Nanobody variants against UPF0292 protein MJ1624

The surface this nanobody covers on MJ1624, a UPF0292 protein from Methanocaldococcus jannaschii, consists of a short stretch of strand and the neighbouring helices and loops. It offers several glutamates, a hydrophobic patch, and a run of basic residues at the end of a helix.

The target sequence, which may be one domain of the protein: MRRDEYFEKLLEVIEELKIEAEEKPIIVEGKRDVESLEKLGVEGTFIIIAKTPIYLIADELVRKRVKEVILLTDFDRRGRMLAKAIIEEFRHRGIKVNTKIRHEIFIYTNSGIRDIESLFSYVNKRLF

The starting nanobody, a VHH of 121 residues: EVQLVESGGGVVQPGGSLRLSCAASGFTIRLHAMSWVRQAPGKGPEWVSSIWGAGGRPLYADSVKGRFTISRDNSKNTLYLQMNSLRPEDTALYYCARDNFSVFPDDLDYSSQGTLVTVSS

Modelled complex:
């Protein structure tokens, strides 16, 4: 797939994210990730997991009867370790962890970003 | 800028009803989890009710189930709490919030200032 086809696919993934976010909370690492997604037009319930134990977040989601979340942790080693921990903990609670959008962002940015915080800048630079 | 402005508090007798309103601006209420939280005199904050998802899925604390109804009017960007069969223990400052599913009821994304509900004979 050509690079310009990757960018078009990336824009499609972002539109899919907007639709999915209407029904599913989005897990991110920090406030700057939220800012990046909001600049791309993504609105929704953002759960910032930094400094809160994952099991406590899972307890709150069970209390709120959340059945599925969208996982958007960073692509670096720490973000991958967090993703693994979240998937394992939420599986025990019957909470589905949607990783498809995160994976597609990684692919269609051609591994060119390490974090969600950078996604807006990546997209914005390619619109010119 | 994000603003939440609540109204509808007051004094009511036990068994009475009140309807709280929370007008939102600066964001699309349908796209966010929204909650009511209350704080009784001398006590910590207590989660009361939430509504979230595009279909408007309501959730309630056990203490208010069957008596309170959360709703929203997306065309007016406004959140509501219908409180029926009010009891003295419902006396509190009630505020609405944009909910980030924090485990701490007082650590919400954005909160209104609150409206006082007093239930007394």
């Amino acid at each position: 797939m050509r690079r310009d086809e990757y960018f078009e696919k990336l824009l499609e993934v972002i539109e899919e994210l907007k639709i999915e976010a209407e029904e599913k909370p989005i897990i991110v690492e920090g406030k700057r990730d939220v800012e990046s997604l909001e600049k791309l037009g993504v609105e929704g319930t953002f759960i910032i997991i930094a400094k809160t134990p994952i099991y406590l977040i899972a307890d709150e989601l069970v209390r709120k009867r959340v059945k599925e979340v969208i996982l958007l942790t960073d692509f670096d080693r720490r973000g991958r370790m967090l993703a693994k921990a979240i998937i394992e903990e939420f599986r025990h609670r019957g909470i589905k962890v949607n990783t498809k959008i995160r994976h597609e962002i990684f692919i269609y940015t051609n591994s060119g970003i390490r974090d969600i915080e950078s996604l807006f800048s990546y997209v914005n630079k390619r619109l010119f | 800028e994000v603003q939440l402005v609540e109204s509808g508090g007051g004094v009511v007798q036990p068994g009475g009803s009140l309807r709280l309103s929370c007008a939102a601006s600066g964001f699309t209420i349908r796209l966010h989890a929204m909650s009511w939280v209350r704080q009784a005199p001398g006590k910590g904050p207590e989660w009361v009710s939430s509504i979230w998802g595009a279909g408007g899925r309501p959730l309630y604390a056990d203490s208010v189930k069957g008596r309170f109804t959360i709703s929203r009017d997306n065309s007016k960007n406004t959140l509501y709490l219908q409180m029926n069969s009010l009891r003295p223990e419902d006396t509190a400052l009630y505020y609405c919030a944009r909910d980030n599913f924090s485990v701490f009821p007082d650590d919400l994304d954005y909160s209104s200032q609150g409206t006082l509900v007093t239930v007394s004979s």

Numbering is sequential along each chain and follows no antibody scheme. All structures and binding effects here are computed, not measured. Each round is compared with the baseline, meaning the best design up to that point.

In round 1, the model suggests that Ala54Ser+Gly55Asn probably leaves affinity about the same. Ser54 keeps the backbone hydrogen bond to target Glu23 and adds one from its side chain, but gives up alanine's contacts with target Glu22. Asn55 loses the bond that glycine makes to target Glu23. Gains and losses may cancel, and the starting design remains the baseline.

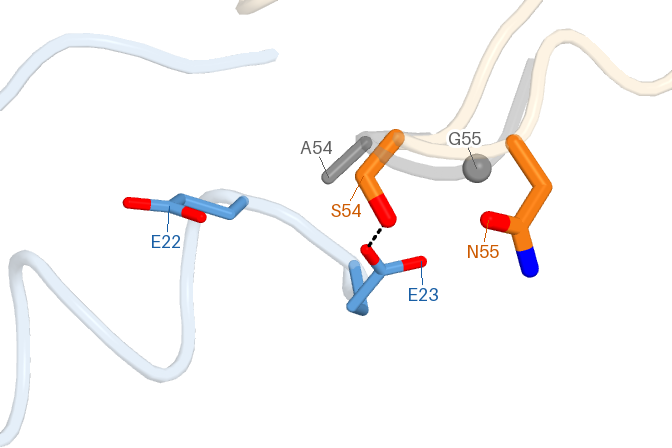
Ala54Ser+Gly55Asn beside target Glu22 and Glu23, with old side chains in gray, new ones in orange and target residues in blue. In every panel, a dashed line is a polar contact in that particular model; the text counts only contacts that most of the models share.

When round 2 introduces Leu31Arg+Ala33Gln, predicted binding declines sharply. In the baseline, Leu31 rests against target Glu22 and Glu43, and the Ala33 backbone hydrogen-bonds to target Thr45. The variant cannot be placed reliably on the target, so there are no new contacts to read, and neither replacement can be blamed alone.

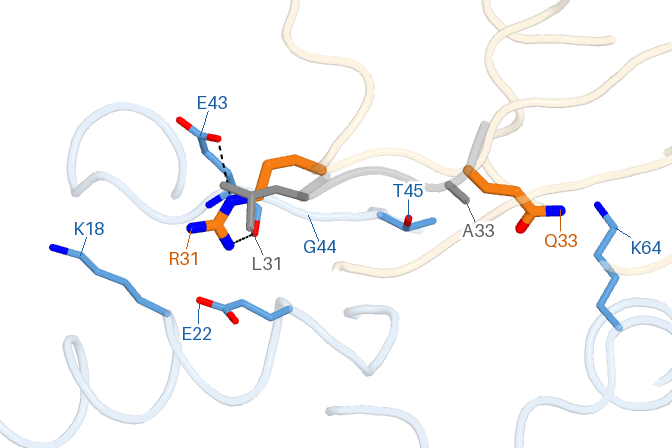
Leu31Arg+Ala33Gln with nearby target residues, including Glu22, Glu43 and Thr45.

The Phe101Leu form of the binder, in round 3, is predicted to grip the target far less tightly. Phe101 sits among target Pro25, Thr45, Ile47, Leu61, Lys64 and Val66, a largely hydrophobic site, whereas the leucine variant finds no convincing binding mode. This baseline may depend on the large ring to stay seated.

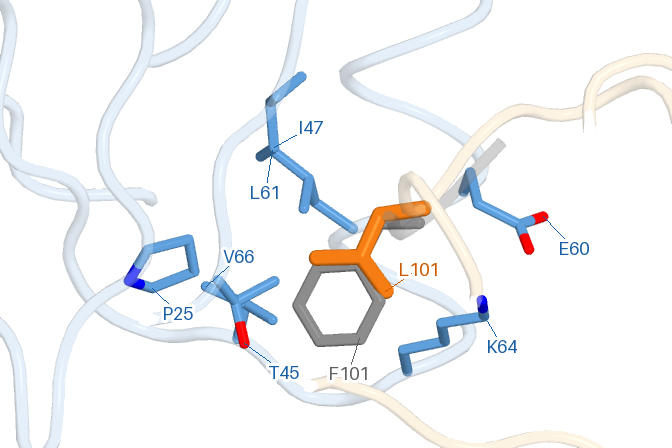
Phe101Leu among target residues including Pro25, Ile47, Leu61 and Val66.

The computed verdict on Val103Leu, in round 4, is reduced binding. Valine touches target Leu56, and leucine reaches target Glu60 as well. Binder Phe101 also picks up that glutamate, and binder Asp107 gains a salt bridge to target Lys51. These additions do not explain the decline, a reminder that more contact need not mean a better fit.

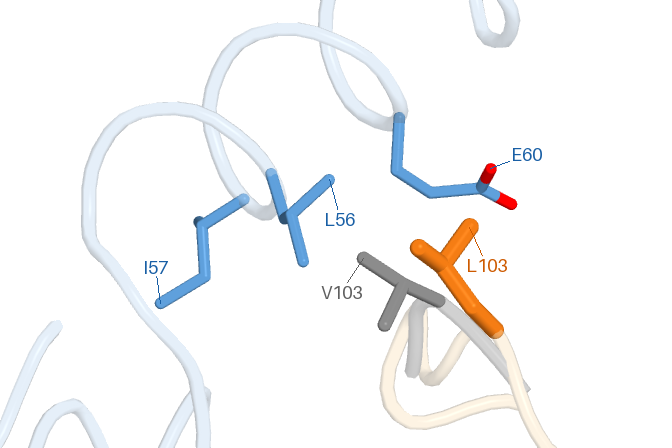
Val103Leu next to target Leu56, Ile57 and Glu60.

Per the model, Ser102Tyr in round 5 probably lowers affinity a great deal. Ser102 only grazes target Glu60, yet the tyrosine variant yields no trustworthy complex. A plausible reading is that this position, between the binder's contacting residues Phe101 and Val103, has little room for an aromatic ring.

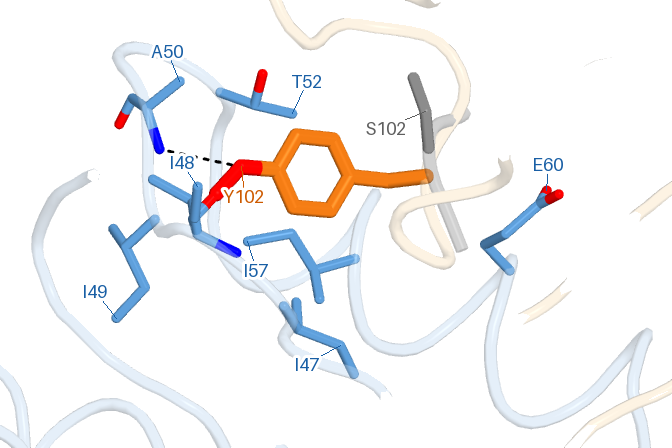
Ser102Tyr with surrounding target residues, including Ile47, Ile57 and Glu60.

When Arg57Lys enters the baseline in round 6, predicted binding holds steady. Arginine forms a salt bridge with target Glu23, while lysine finds no lasting partner. Meanwhile binder Trp52 gains packing against target Glu23 and Lys24, and binder Val103 against target Glu60. The bridge seems either dispensable or compensated, and Arg57 stays.

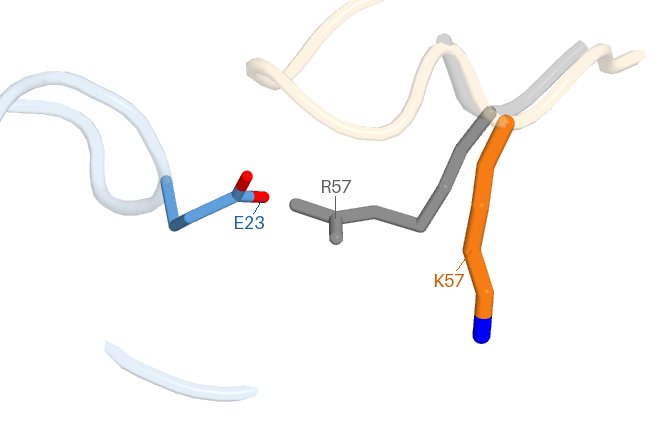
Arg57Lys beside target Glu23.

Round 7's Leu59Asp form is expected to hold the target less tightly. Leucine lies against target Lys64 and Arg65, and aspartate trades that for a salt bridge to target Arg63. Binder Trp47 and Ser50 also lose their packing on target Lys64, although binder Trp52 gains some. Lysine and arginine have long hydrocarbon stems, and covering them may be worth more here than pairing charges.

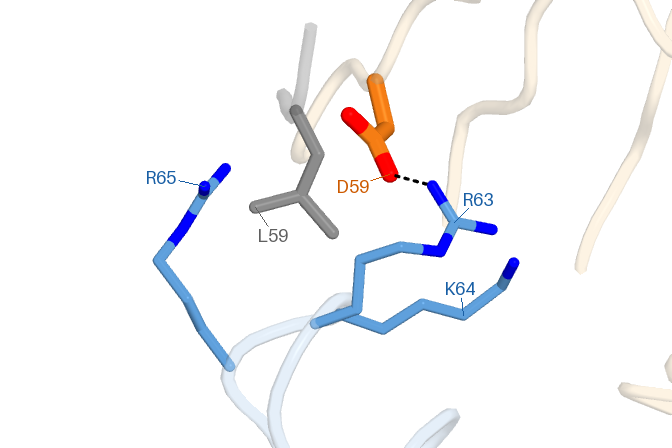
Leu59Asp alongside target Arg63, Lys64 and Arg65.

For Ala33Phe, in round 8, the predicted verdict is improved binding. Phe33 keeps alanine's backbone hydrogen bond to target Thr45 and adds packing against target Thr45 and Lys64. Next door, binder His32 settles against target Glu43 and Gly44. The ring probably fills space that alanine leaves empty, outweighing contacts lost at binder Ser50, Trp52 and Ala54. This variant becomes the baseline.

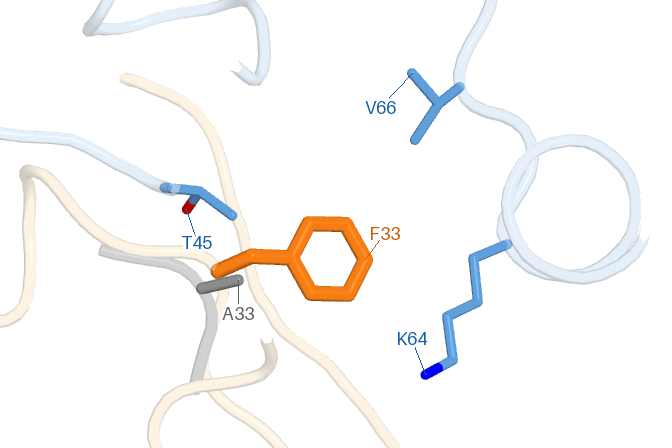
Ala33Phe with target Thr45, Lys64 and Val66.

According to the model, Leu31Lys+Val103Ile in round 9 probably lowers affinity. Lys31 keeps leucine's contact with target Glu43 but loses target Glu22, forming a salt bridge with neither, and binder His32 lets go of target Gly44. Ile103 touches target Leu56 and Glu60, just as valine does in this baseline. The losses cluster near binder position 31, but the pair does not isolate the cause.

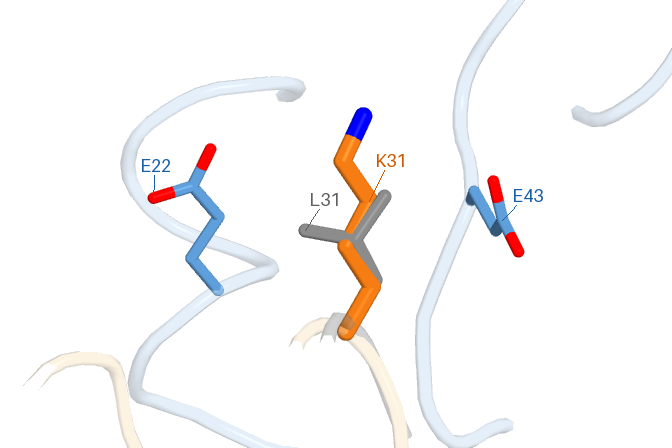
Leu31Lys near target Glu22 and Glu43.

With His32Arg+Ala54Ser added to the baseline in round 10, modelled binding declines. Arg32 retains histidine's contacts with target Gly44 but loses the hydrogen bond and packing with target Glu43. Binder Thr28 also loses its backbone bond to that glutamate, and binder Leu31 leaves target Glu22. Ser54 swaps alanine's backbone bond to target Glu23 for side-chain bonds to Glu23 and the Glu22 backbone, apparently without making up the difference.

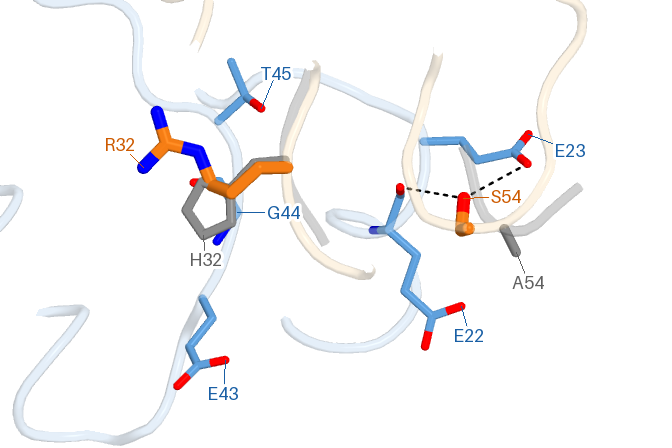
His32Arg+Ala54Ser with target Glu22, Glu23, Glu43, Gly44 and Thr45.

The His32Lys+Leu108Phe form, in round 11, is predicted to grip less tightly. Like arginine, Lys32 holds target Gly44 and releases target Glu43. The bond from binder Thr28 to that glutamate goes too, as does the salt bridge from binder Arg30 to target Glu22. Binder position 108 has no persistent target contact with either side chain. Suspicion falls on the lysine, though this round cannot separate the two.

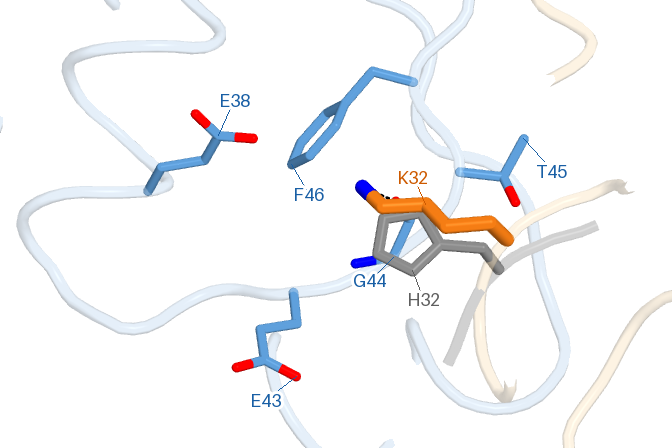
His32Lys near target residues including Glu38, Glu43 and Gly44.

The model's verdict on Asn100Tyr, in round 12, is greatly reduced binding. Asn100 only brushes target Phe46 and Ile47, and with tyrosine no dependable placement emerges. As at binder position 102, light contact does not guarantee spare room. The ring may crowd the target or alter the shape of the binder's loop.

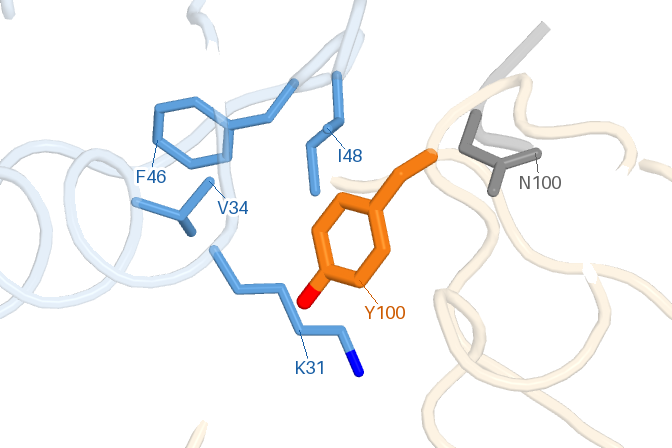
Asn100Tyr with target Lys31, Val34, Phe46 and Ile48.

Per the model, Phe101Leu+Asp106Glu in round 13 probably boosts affinity slightly. Leu101 keeps the ring's contacts with target Pro25, Thr45, Ile47, Leu61 and Lys64, giving up Glu60 and Val66. Neither aspartate nor glutamate at binder position 106 engages the target consistently, so the contacts do not explain the gain. The contrast with round 3 may arise because binder Phe33 now supports the same area, but Glu106 could also contribute. Both replacements are carried forward.

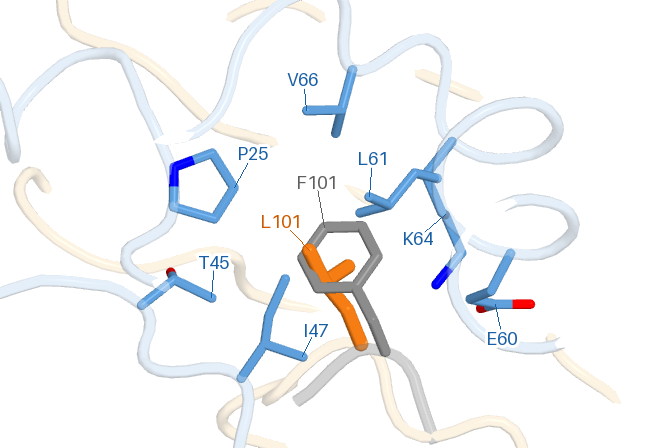
Phe101Leu surrounded by target residues including Pro25, Thr45, Ile47, Leu61 and Lys64.

When Leu108Phe is introduced alone in round 14, predicted binding improves. Neither side chain stays in touch with the target, so any explanation is indirect: the ring might steady the binder loop that carries Leu101 and Val103. The result also strengthens the suspicion that Lys32 is the liability in round 11. Phe108 joins the baseline.

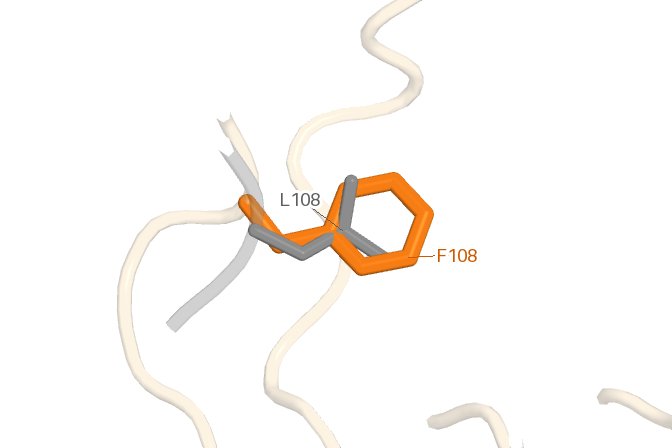
Leu108Phe, with no target residue near enough to be drawn.

The Ala54Ser form, in round 15, is expected to bind less tightly. Serine keeps the backbone hydrogen bond to target Glu23 and adds one from its hydroxyl. Binder Trp52 shifts from target Val66 toward target Lys24, Pro25 and Thr45. The new bond may not repay the cost of stripping water from the hydroxyl, which would also fit the absence of a gain in rounds 1 and 10.

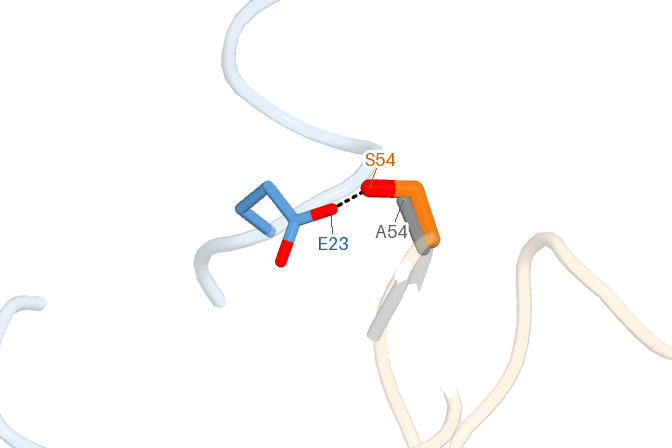
Ala54Ser beside target Glu23.

In round 16, the computed verdict on His32Thr is reduced binding. Histidine hydrogen-bonds to target Glu43 and the Gly44 backbone and lies against both, whereas threonine merely skims target Gly44 and Thr45. Binder Thr28 again loses its bond to target Glu43. Threonine is probably too short to span this loop, and as a lone replacement it shows that histidine matters to the prediction.

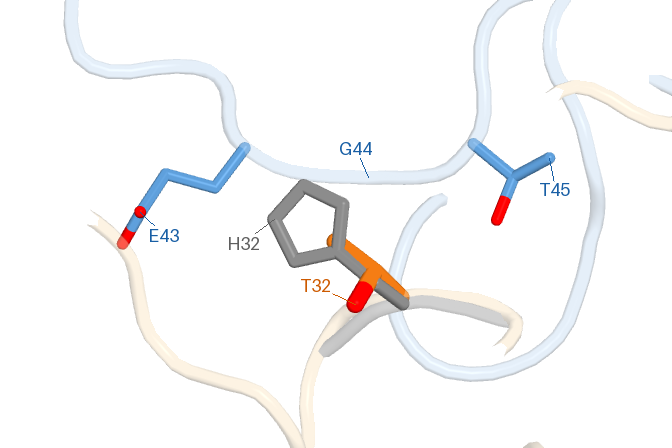
His32Thr next to target Glu43, Gly44 and Thr45.

By the model's estimate, Thr28Glu in round 17 probably does not alter affinity. Both residues bond to target Glu43 through their backbone, which may be why the side chain matters little. Binder Arg30 loses its salt bridge to target Glu22, while binder Pro58 gains a backbone bond to target Arg65 and binder Lys65 no longer sits near that like charge. Thr28 stays.

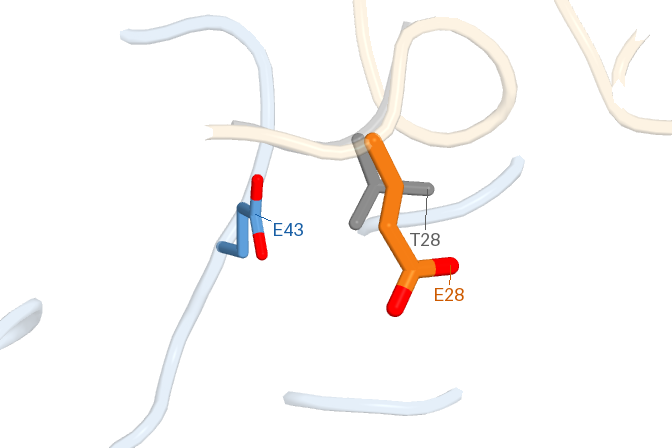
Thr28Glu beside target Glu43.

When round 18 puts His32Arg+Ala54Ser into the current baseline, predicted binding declines slightly. Arg32 keeps target Gly44 and this time forms a salt bridge with target Glu38, but histidine's contacts with target Glu43 are lost, along with the bond from binder Thr28. Ser54 adds its hydroxyl bond to target Glu23, and binder Trp52 leaves target Val66. The bridge may soften these losses, but the pair is not kept.

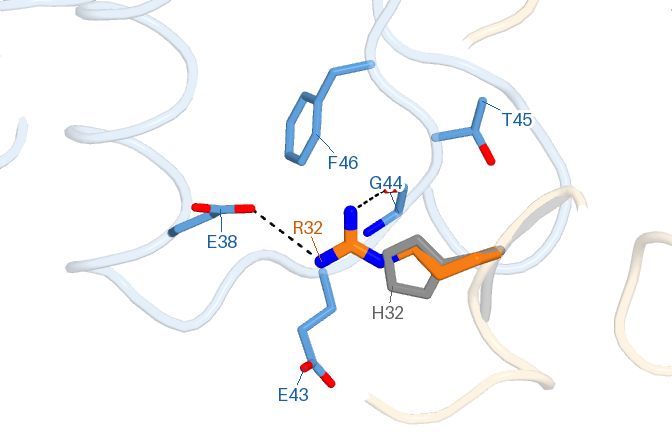
His32Arg with target residues including Glu38, Glu43 and Gly44.

The best design of the series is that of round 14, which carries Ala33Phe+Phe101Leu+Asp106Glu+Leu108Phe. It is predicted to bind far better than the start, with moderate confidence in the modelled interface.

Its sequence: EVQLVESGGGVVQPGGSLRLSCAASGFTIRLHFMSWVRQAPGKGPEWVSSIWGAGGRPLYADSVKGRFTISRDNSKNTLYLQMNSLRPEDTALYYCARDNLSVFPEDFDYSSQGTLVTVSS

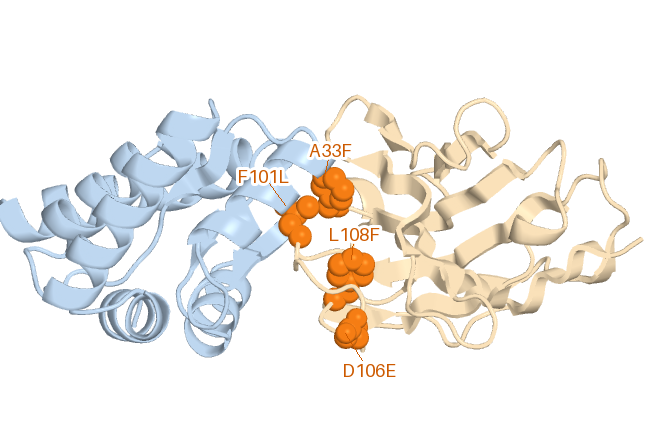
The whole final complex, with the target in pale blue, the binder in pale orange and the side chains that differ from the start as orange spheres.

Against this target, the predictions favor a binder that follows the loop and strand from target Glu43 to Thr45 closely. That means leucine at binder position 31, histidine at 32 to reach both target Glu43 and Gly44, and phenylalanine at 33 to cover target Thr45 and Lys64. Binder position 101 needs a hydrophobic side chain for the patch around target Ile47 and Leu61, with leucine succeeding only in designs that also have Phe33 and Glu106. Around target Lys64, the favored arrangement is packing from binder Trp47 and Leu59 plus a salt bridge from binder Asp99. Elsewhere on the binder, the predictions prefer compact Ala54 and Val103, and phenylalanine at 108 despite its lack of lasting target contact, while positions 28 and 57 tolerate the replacements tried.

The predictions argue against tyrosine at binder positions 100 and 102, and against trading a well-fitted side chain for a complementary charge. Every variant with lysine or arginine at binder position 31 or 32, or aspartate at 59, is predicted to bind less well than its baseline, even with opposite charges nearby on the target.